Designing a minibinder against a MarR family regulator

The target is a MarR family DNA-binding transcriptional regulator from Cohaesibacter, or possibly one domain of it: MPNERGEHEEKTIGFLLKQLNDGTKQMVDAKLQPFGLTMTQAQFLYFLRTRMGKTTTPKHFEEHFGIAHPTVVGVLKRLEQKELIAAMPDPEDGRRKIITLAPAEQQIHRQVQATRQTIEACLIDKMTPQEVADLKIMLERLLANIQD

The starting minibinder is: MAELLRDIADAKRRGKFQARDFYQRGQFLPLDEPEGREALRRLLALVEADLAADPGNESLRRWAEFFRAFVELIDRQ

Predicted complex (target, then binder):
């Protein structure tokens, strides 16, 4: 598929990153399908878990994901309807709500973690530990270049 | 699980455990399992004991109410 206009034929770093992202996303989506979750909903649940029990409000989701308040509230409402989160009045500030994980999310978390481990194992198959370490360093350099 | 409760008891003896810590700790329990739910109830009992010993503590009272509601939510699921 050579193309002088720079299409997919040339395996640029950007092209490879896109294909990797698409492939791993498909793996994650397949594991989430039985739970009826969208990728955005799963991202919200993971964000909550990364907060390590810190007070988390809808504003935190807005800032982290860069999305508007009505969209955040809609996603949170759907997650609450699935009993994966609870929105409860903040004991220290009654004008806002704290968003917390519910027990049913634990099974989804374990499935997502198992999926991440499977994906990582697949990605690094037949690589030496040194090759993996070097790759991570190079990927971090790329991230730094685009976050300036 | 037994390690978490032991750590909490140690922190309380040293005076380094606050009301919001009960809630924050509870989120890491395996709440979809009977063992995790039991540990959560034991954490609630510790909160209730602290409140009983300091009934005028408004912050502790508000956090106890929050934690009670959280436990009730867990019990319904």
């Amino acid at each position: 598929m050579p193309n002088e206009r720079g299409e997919h034929e040339e395996k640029t770093i950007g092209f490879l990153l896109k294909q990797l992202n698409d492939g791993t996303k498909q793996m994650v989506d397949a594991k989430l399908q039985p739970f009826g979750l969208t990728m955005t909903q799963a991202q919200f649940l993971y964000f909550l878990r990364t907060r390590m029990g810190k007070t988390t409000t809808p504003k935190h989701f807005e800032e982290h994901f860069g999305i508007a308040h009505p969209t955040v509230v809609g996603v949170l409402k759907r997650l609450e309807q699935k009993e994966l989160i609870a929105a409860m009045p903040d004991p220290e500030d009654g004008r806002r709500k704290i968003i917390t994980l519910a027990p049913a999310e634990q099974q989804i978390h374990r499935q997502v973690q198992a999926t991440r481990q499977t994906i990582e194992a697949c990605l690094i198959d037949k690589m030496t530990p040194q090759e993996v370490a070097d790759l991570k360093i190079m990927l971090e350099r790329l991230l730094a270049n685009i976050q300036d | 699980m037994a390690e978490l409760l032991r750590d909490i008891a140690d922190a309380k003896r040293r005076g380094k455990f606050q009301a919001r810590d009960f809630y924050q700790r509870g989120q890491f329990l395996p709440l979809d399992e009977p063992e995790g739910r039991e540990a959560l109830r034991r954490l609630l009992a510790l909160v209730e004991a602290d409140l009983a010993a300091d009934p005028g503590n408004e912050s502790l009272r508000r956090w106890a109410e929050f934690f009670r509601a959280f436990v009730e939510l867990i019990d319904r699921q």

All structures and binding outcomes here are computed predictions, and none has been measured in an experiment.

What happens when R62Y and L73M are made together in the binder's fourth helix? Predicted affinity decreases. In the starting design, Arg62 lies against the target's Pro91 and hydrogen bonds to its backbone, while Leu73 rests on the target's Ala86. The variant cannot be placed with confidence, so its contacts are unknown. Tyrosine may lack arginine's flexible reach, but either substitution could be responsible, and neither is kept.

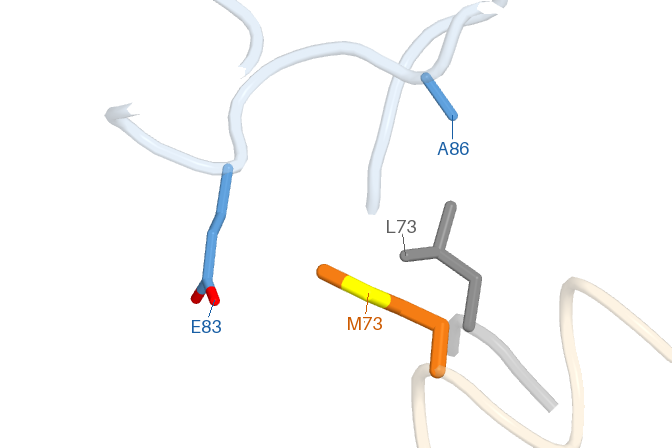
L73M near the target's Glu83 and Ala86, with the variant laid onto the earlier pose, the old side chain gray, the new one orange and target residues blue. Dashes in these pictures mark polar contacts in a single prediction; the text follows the consensus of the predictions, so the two can differ.

How does the starting design respond to R37Y with F66G? It is predicted to bind more weakly. Arg37, in the binder's third helix, only grazes the target's Pro103, whereas Phe66, in the fourth, sits against a nonpolar patch formed by the target's Met88, Pro91 and Ile98. No reliable pose emerges. Glycine removes the whole ring and tends to destabilize helices, which makes it the likelier cause, although the pair does not isolate it.

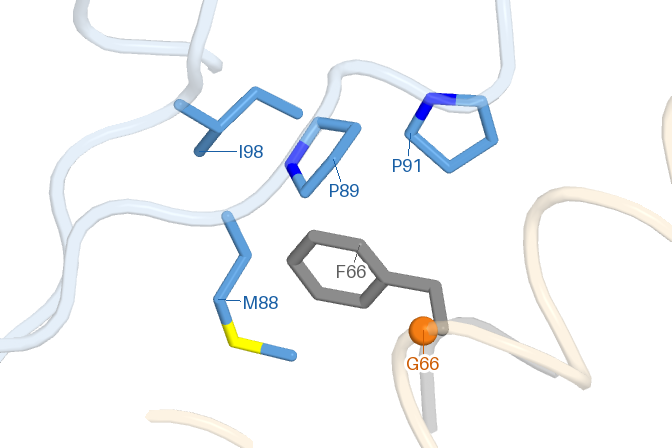
F66G overlaid on the earlier pose, beside the target's Met88, Pro91 and Ile98.

And R62W on its own? The modelled interaction gets weaker, and the binder's position becomes uncertain. Tryptophan could in principle stack on the target's Pro91, but its rigid ring may be unable to reproduce arginine's combination of packing and a backbone hydrogen bond. Both aromatic replacements here appear in poorer designs, so Arg62 stays.

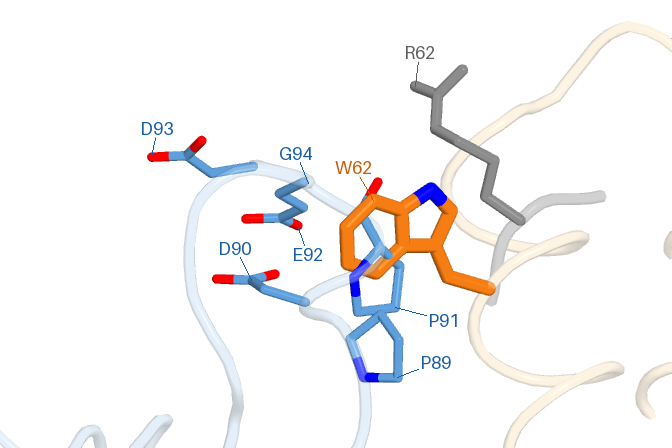
R62W overlaid on the earlier pose, by the target's residues Pro89 to Gly94.

What does Q27M do in the binder's second helix? Predicted affinity is about the same. Gln27 only brushes the target's Gly53, Thr100 and Gln106, while methionine finds a nonpolar partner in the target's Ile98. The binder's Phe28 also gains contact with the target's Lys54, and the binder's Ser59 hydrogen bonds to the target's Glu92. These additions bring no clear benefit, and the substitution is not carried forward.

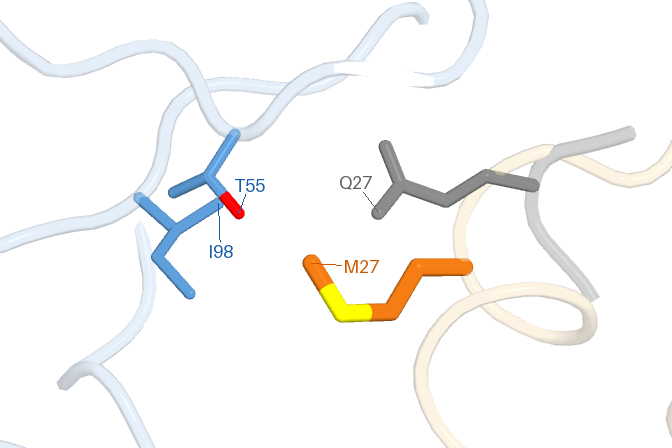
Q27M with the target's Thr55 and Ile98, the old binder laid onto the new pose.

Suppose the step is Y23F with F66E? The variant is less likely to bind, by the model, and has no dependable pose. The binder's Tyr23 touches the target's Thr100 and hydrogen bonds to it, using a hydroxyl that phenylalanine lacks. Glutamate at position 66 would bring a charge to the nonpolar patch of the target's Met88, Pro91 and Ile98. Either could be costly, and their effects cannot be separated.

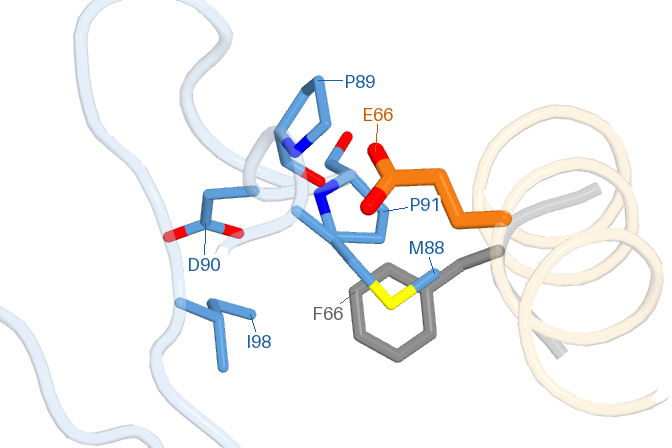
F66E overlaid on the earlier pose, facing the target's Met88, Pro91 and Ile98.

What about Q77E, at the binder's C-terminus? This is expected to reduce affinity. Gln77 rests on the target's Pro103 and hydrogen bonds to the backbone of its Glu83 and Ala104. Glutamate has nearly the same shape, but it cannot donate a side-chain hydrogen bond and would place a negative charge near the target's Glu83. That is a plausible explanation, though the variant's pose is too uncertain to confirm it.

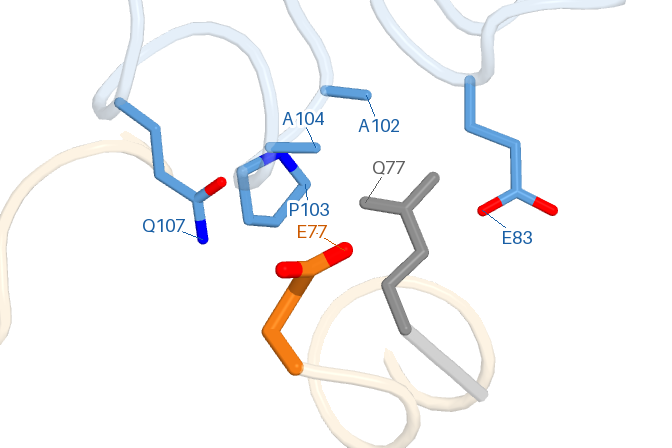
Q77E near the target's Glu83, Pro103 and Ala104.

How do L31H and I74L fare as a pair? The modelled interaction is essentially as strong as before, although the binder adopts a different pose. Leu31, in a binder loop, and Ile74, in the fourth helix, both originally touch the target's Pro103. Now His31 lies against the target's Gln106 and hydrogen bonds to it, while Leu74 has no consistent partner. The gain and losses may offset each other, and the starting design remains the best design so far.

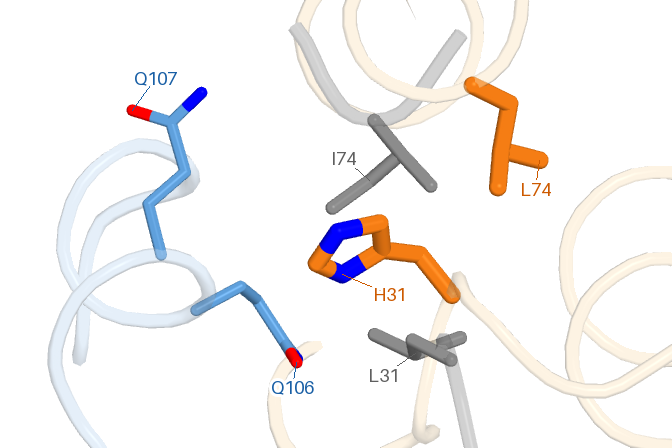
L31H and I74L with the target's Gln106 and Gln107, the old binder laid onto the new pose.

What comes of adding a hydroxyl to the fourth helix with F70Y? Predicted affinity increases. Phe70 lies across Met88 and Thr100 on the target's strands. Tyrosine preserves that packing and adds hydrogen bonds to the target's Thr100 and the backbone of its Leu101, while the binder's Phe28 picks up contact with the target's Arg49. The site probably suits tyrosine because it offers a surface for the ring with polar partners at its edge. This becomes the best design so far.

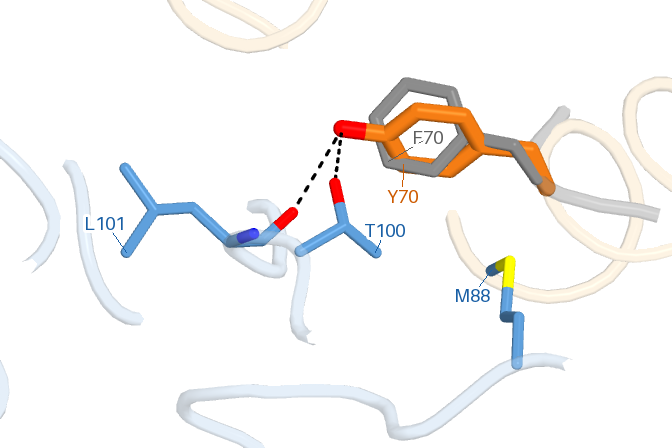
F70Y with the target's Met88, Thr100 and Leu101.

With Tyr70 in place, what does I74N do? The design is predicted to bind more weakly, and no trustworthy pose is found. The binder's Ile74 meets the hydrocarbon ring of the target's Pro103. Asparagine is polar and a poor helix former, so it may both cover that ring less well and loosen the end of the binder's helix. Isoleucine is retained.

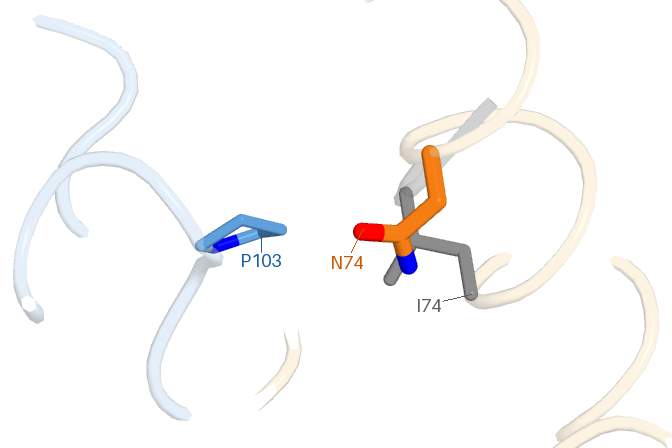
I74N overlaid on the earlier pose, next to the target's Pro103.

What if the substitution is Q27Y? Predicted affinity decreases sharply. In the best design so far, Gln27 makes only glancing contact with the target's Lys54, Ile99, Thr100 and Leu101, and the tyrosine variant has no settled pose. Since flexible methionine was tolerated here in the starting design, a broad, rigid ring may simply be too much for the space. Light contact does not guarantee room to grow.

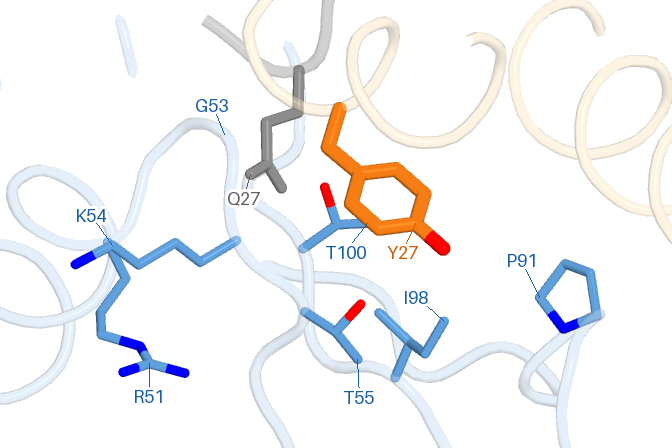
Q27Y among target residues including Gly53, Lys54, Thr55, Ile98 and Thr100.

Where do F17Y and Q24N lead? The pair is expected to enhance affinity. Position 17, in a binder loop, has no lasting contact with the target before or after. In the second helix, Gln24 merely rests on the target's Gly53, whereas the shorter Asn24 lies against Gly53 and Lys54, forms a main-chain hydrogen bond with Gly53 and also hydrogen bonds to the target's Thr55.

Nearby, the binder's Arg25 and Phe28 gain contact with the target's Gly53 and Leu48 respectively, and the binder's Gln27 bonds to the backbone of the target's Leu101. In exchange, the binder's Gln77 loses its backbone hydrogen bonds and its Leu73 leaves the target's Ala102. The contacts point toward Asn24, but a contribution from Tyr17 cannot be excluded. Both are carried forward.

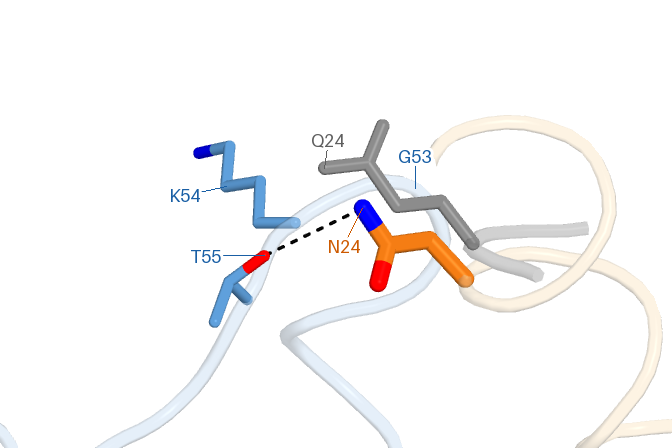
Q24N with the target's Gly53, Lys54 and Thr55.

How does this new design take I74H? It is far less likely to bind, by the model. The binder's Ile74 still rests on the target's Pro103, and the histidine variant cannot be positioned reliably. As with asparagine, a polar group appears to be a poor partner for the proline ring. Only aliphatic leucine was tolerated here, and that came with another substitution and a different pose.

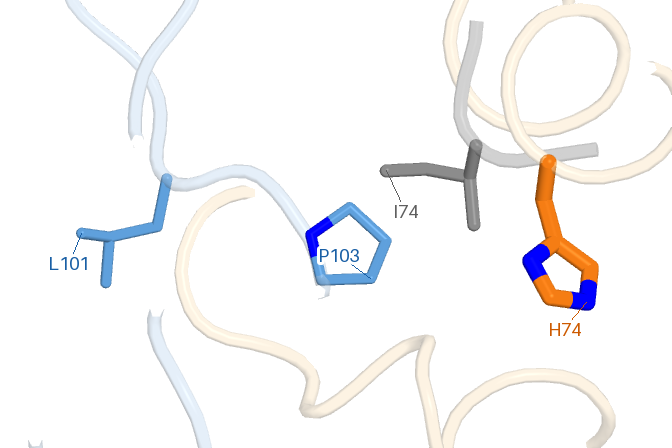
I74H overlaid on the earlier pose, near the target's Leu101 and Pro103.

What follows from shortening the side chain further with N24S? The modelled interaction gets much weaker. Ser24 still touches the target's Gly53 and hydrogen bonds to its backbone, but the contacts with the target's Lys54 and Thr55 disappear. The binder's Trp63 also loses a hydrogen bond to the target's Glu92, while the binder's Gln27 and Leu73 gain packing on the target's Leu101 and Pro103. Serine seems too short to span what asparagine does, so Asn24 stays.

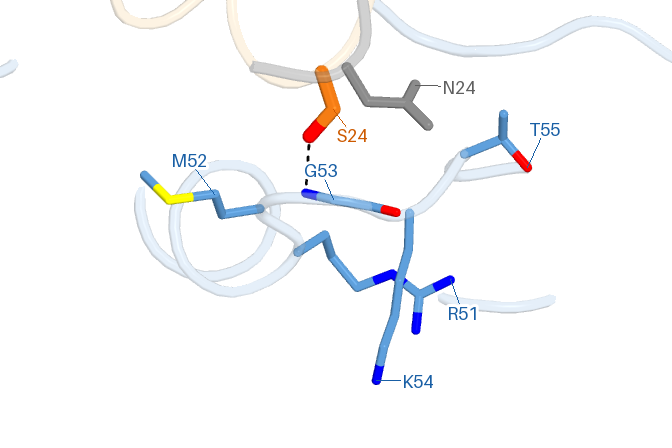
N24S alongside the target's residues Arg51 to Thr55.

What is the effect of R25I together with Y70S? The variant is predicted to bind far more weakly and yields no convincing pose. The binder's Arg25 had rested on the target's Gly53. Its Tyr70 had covered the target's Met88 and Thr100 and bonded to the backbone of Leu101. Serine keeps a hydroxyl but lacks the ring that supplies packing and reach. That probably matters, though R25I may share the responsibility.

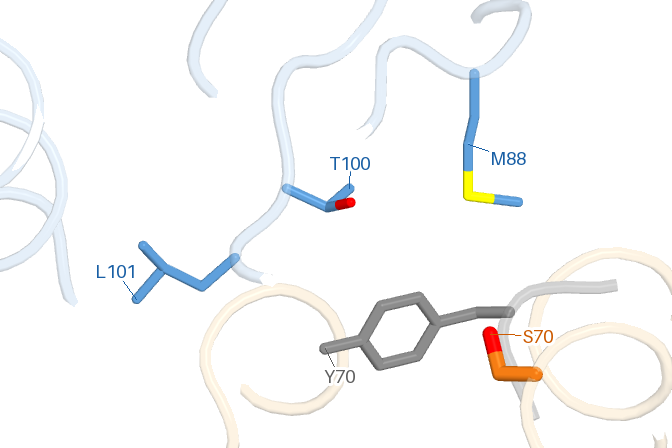
Y70S overlaid on the earlier pose, with the target's Met88, Thr100 and Leu101.

And if Y23W is paired with L29I? Predicted affinity decreases steeply, and the placement is again uncertain. At this stage the binder's Tyr23 lies on the target's Ile98 and Thr100, while Leu29, in a binder loop, hardly reaches the target's Gln106. Tryptophan may crowd the strand surface, or isoleucine's branching may disturb the loop. This step cannot distinguish the two, and both are discarded.

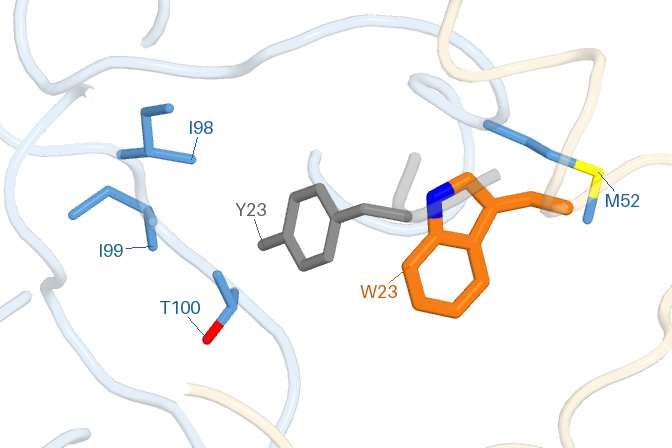
Y23W overlaid on the earlier pose, near the target's Met52, Ile98 and Thr100.

What does F28M do in the second helix? The design is predicted to bind much more tightly. Phe28 touches the target's Leu48, Arg49, Met52 and Leu101, whereas Met28 settles against Met52 and Gly53 as the pose shifts. The binder's Tyr23 trades packing on the target's Thr100 for a hydrogen bond to it, and the binder's Asn24 and Gln27 gain hydrogen bonds to the backbone of the target's Thr55 and Lys54 respectively. Asn24 and Arg25 give up, in turn, their main-chain bond and packing with the target's Gly53. A slimmer, flexible side chain may let the helix seat better against this loop. The substitution is kept.

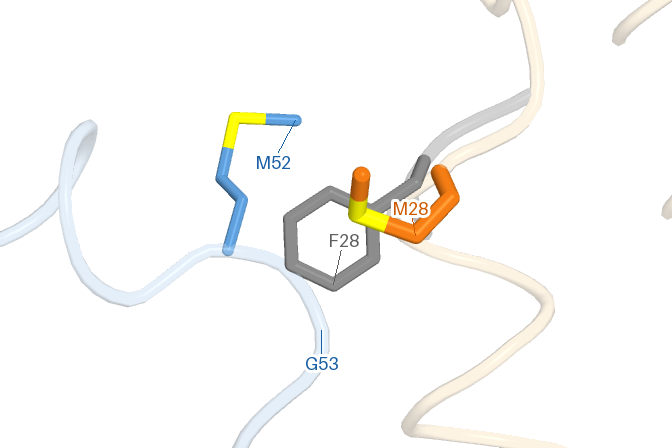
F28M with the target's Met52 and Gly53, the old binder laid onto the new pose.

The best design overall carries F17Y, Q24N, F28M and F70Y, has a confidently modelled interface and is predicted to bind much more tightly than the start: MAELLRDIADAKRRGKYQARDFYNRGQMLPLDEPEGREALRRLLALVEADLAADPGNESLRRWAEFFRAYVELIDRQ

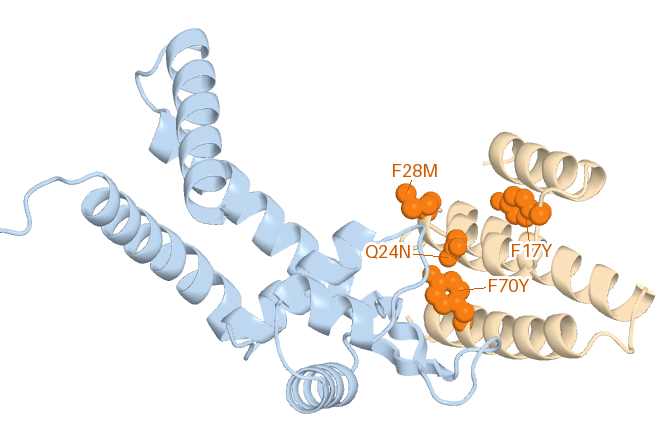
The whole final complex, with the target pale blue, the binder pale orange and the side chains that differ from the start as orange spheres.

What, then, does this target want from a binder? Along its loop from Met52 to Thr55, the predictions favor a compact amide at binder position 24, a flexible nonpolar methionine at 28 and a slender side chain at 27. Over its Met88, Ile98 and Thr100, they favor aromatic cover from the binder's Tyr23, Phe66 and Tyr70, although Tyr70 no longer shows its hydrogen bonds in the final pose. The target's Pro91 is met by the binder's Arg62 and Trp63, and its Pro103 by aliphatic Leu73 and Ile74 and neutral Gln77. Salt bridges from the binder's Arg20 to the target's Glu92, and from the binder's Asp32 to the target's Arg110, appear in both the starting and final designs, though neither residue was varied.

The predictions argue against bulky rings at binder positions 27 and 62, serine at 24, polar residues at 74 and a negative charge at 77. Less firmly, because the substitutions came in pairs, they discourage removing the rings at 66 and 70 or replacing Tyr23. Throughout, they favor a side chain that fits its site over one that merely touches more of the target.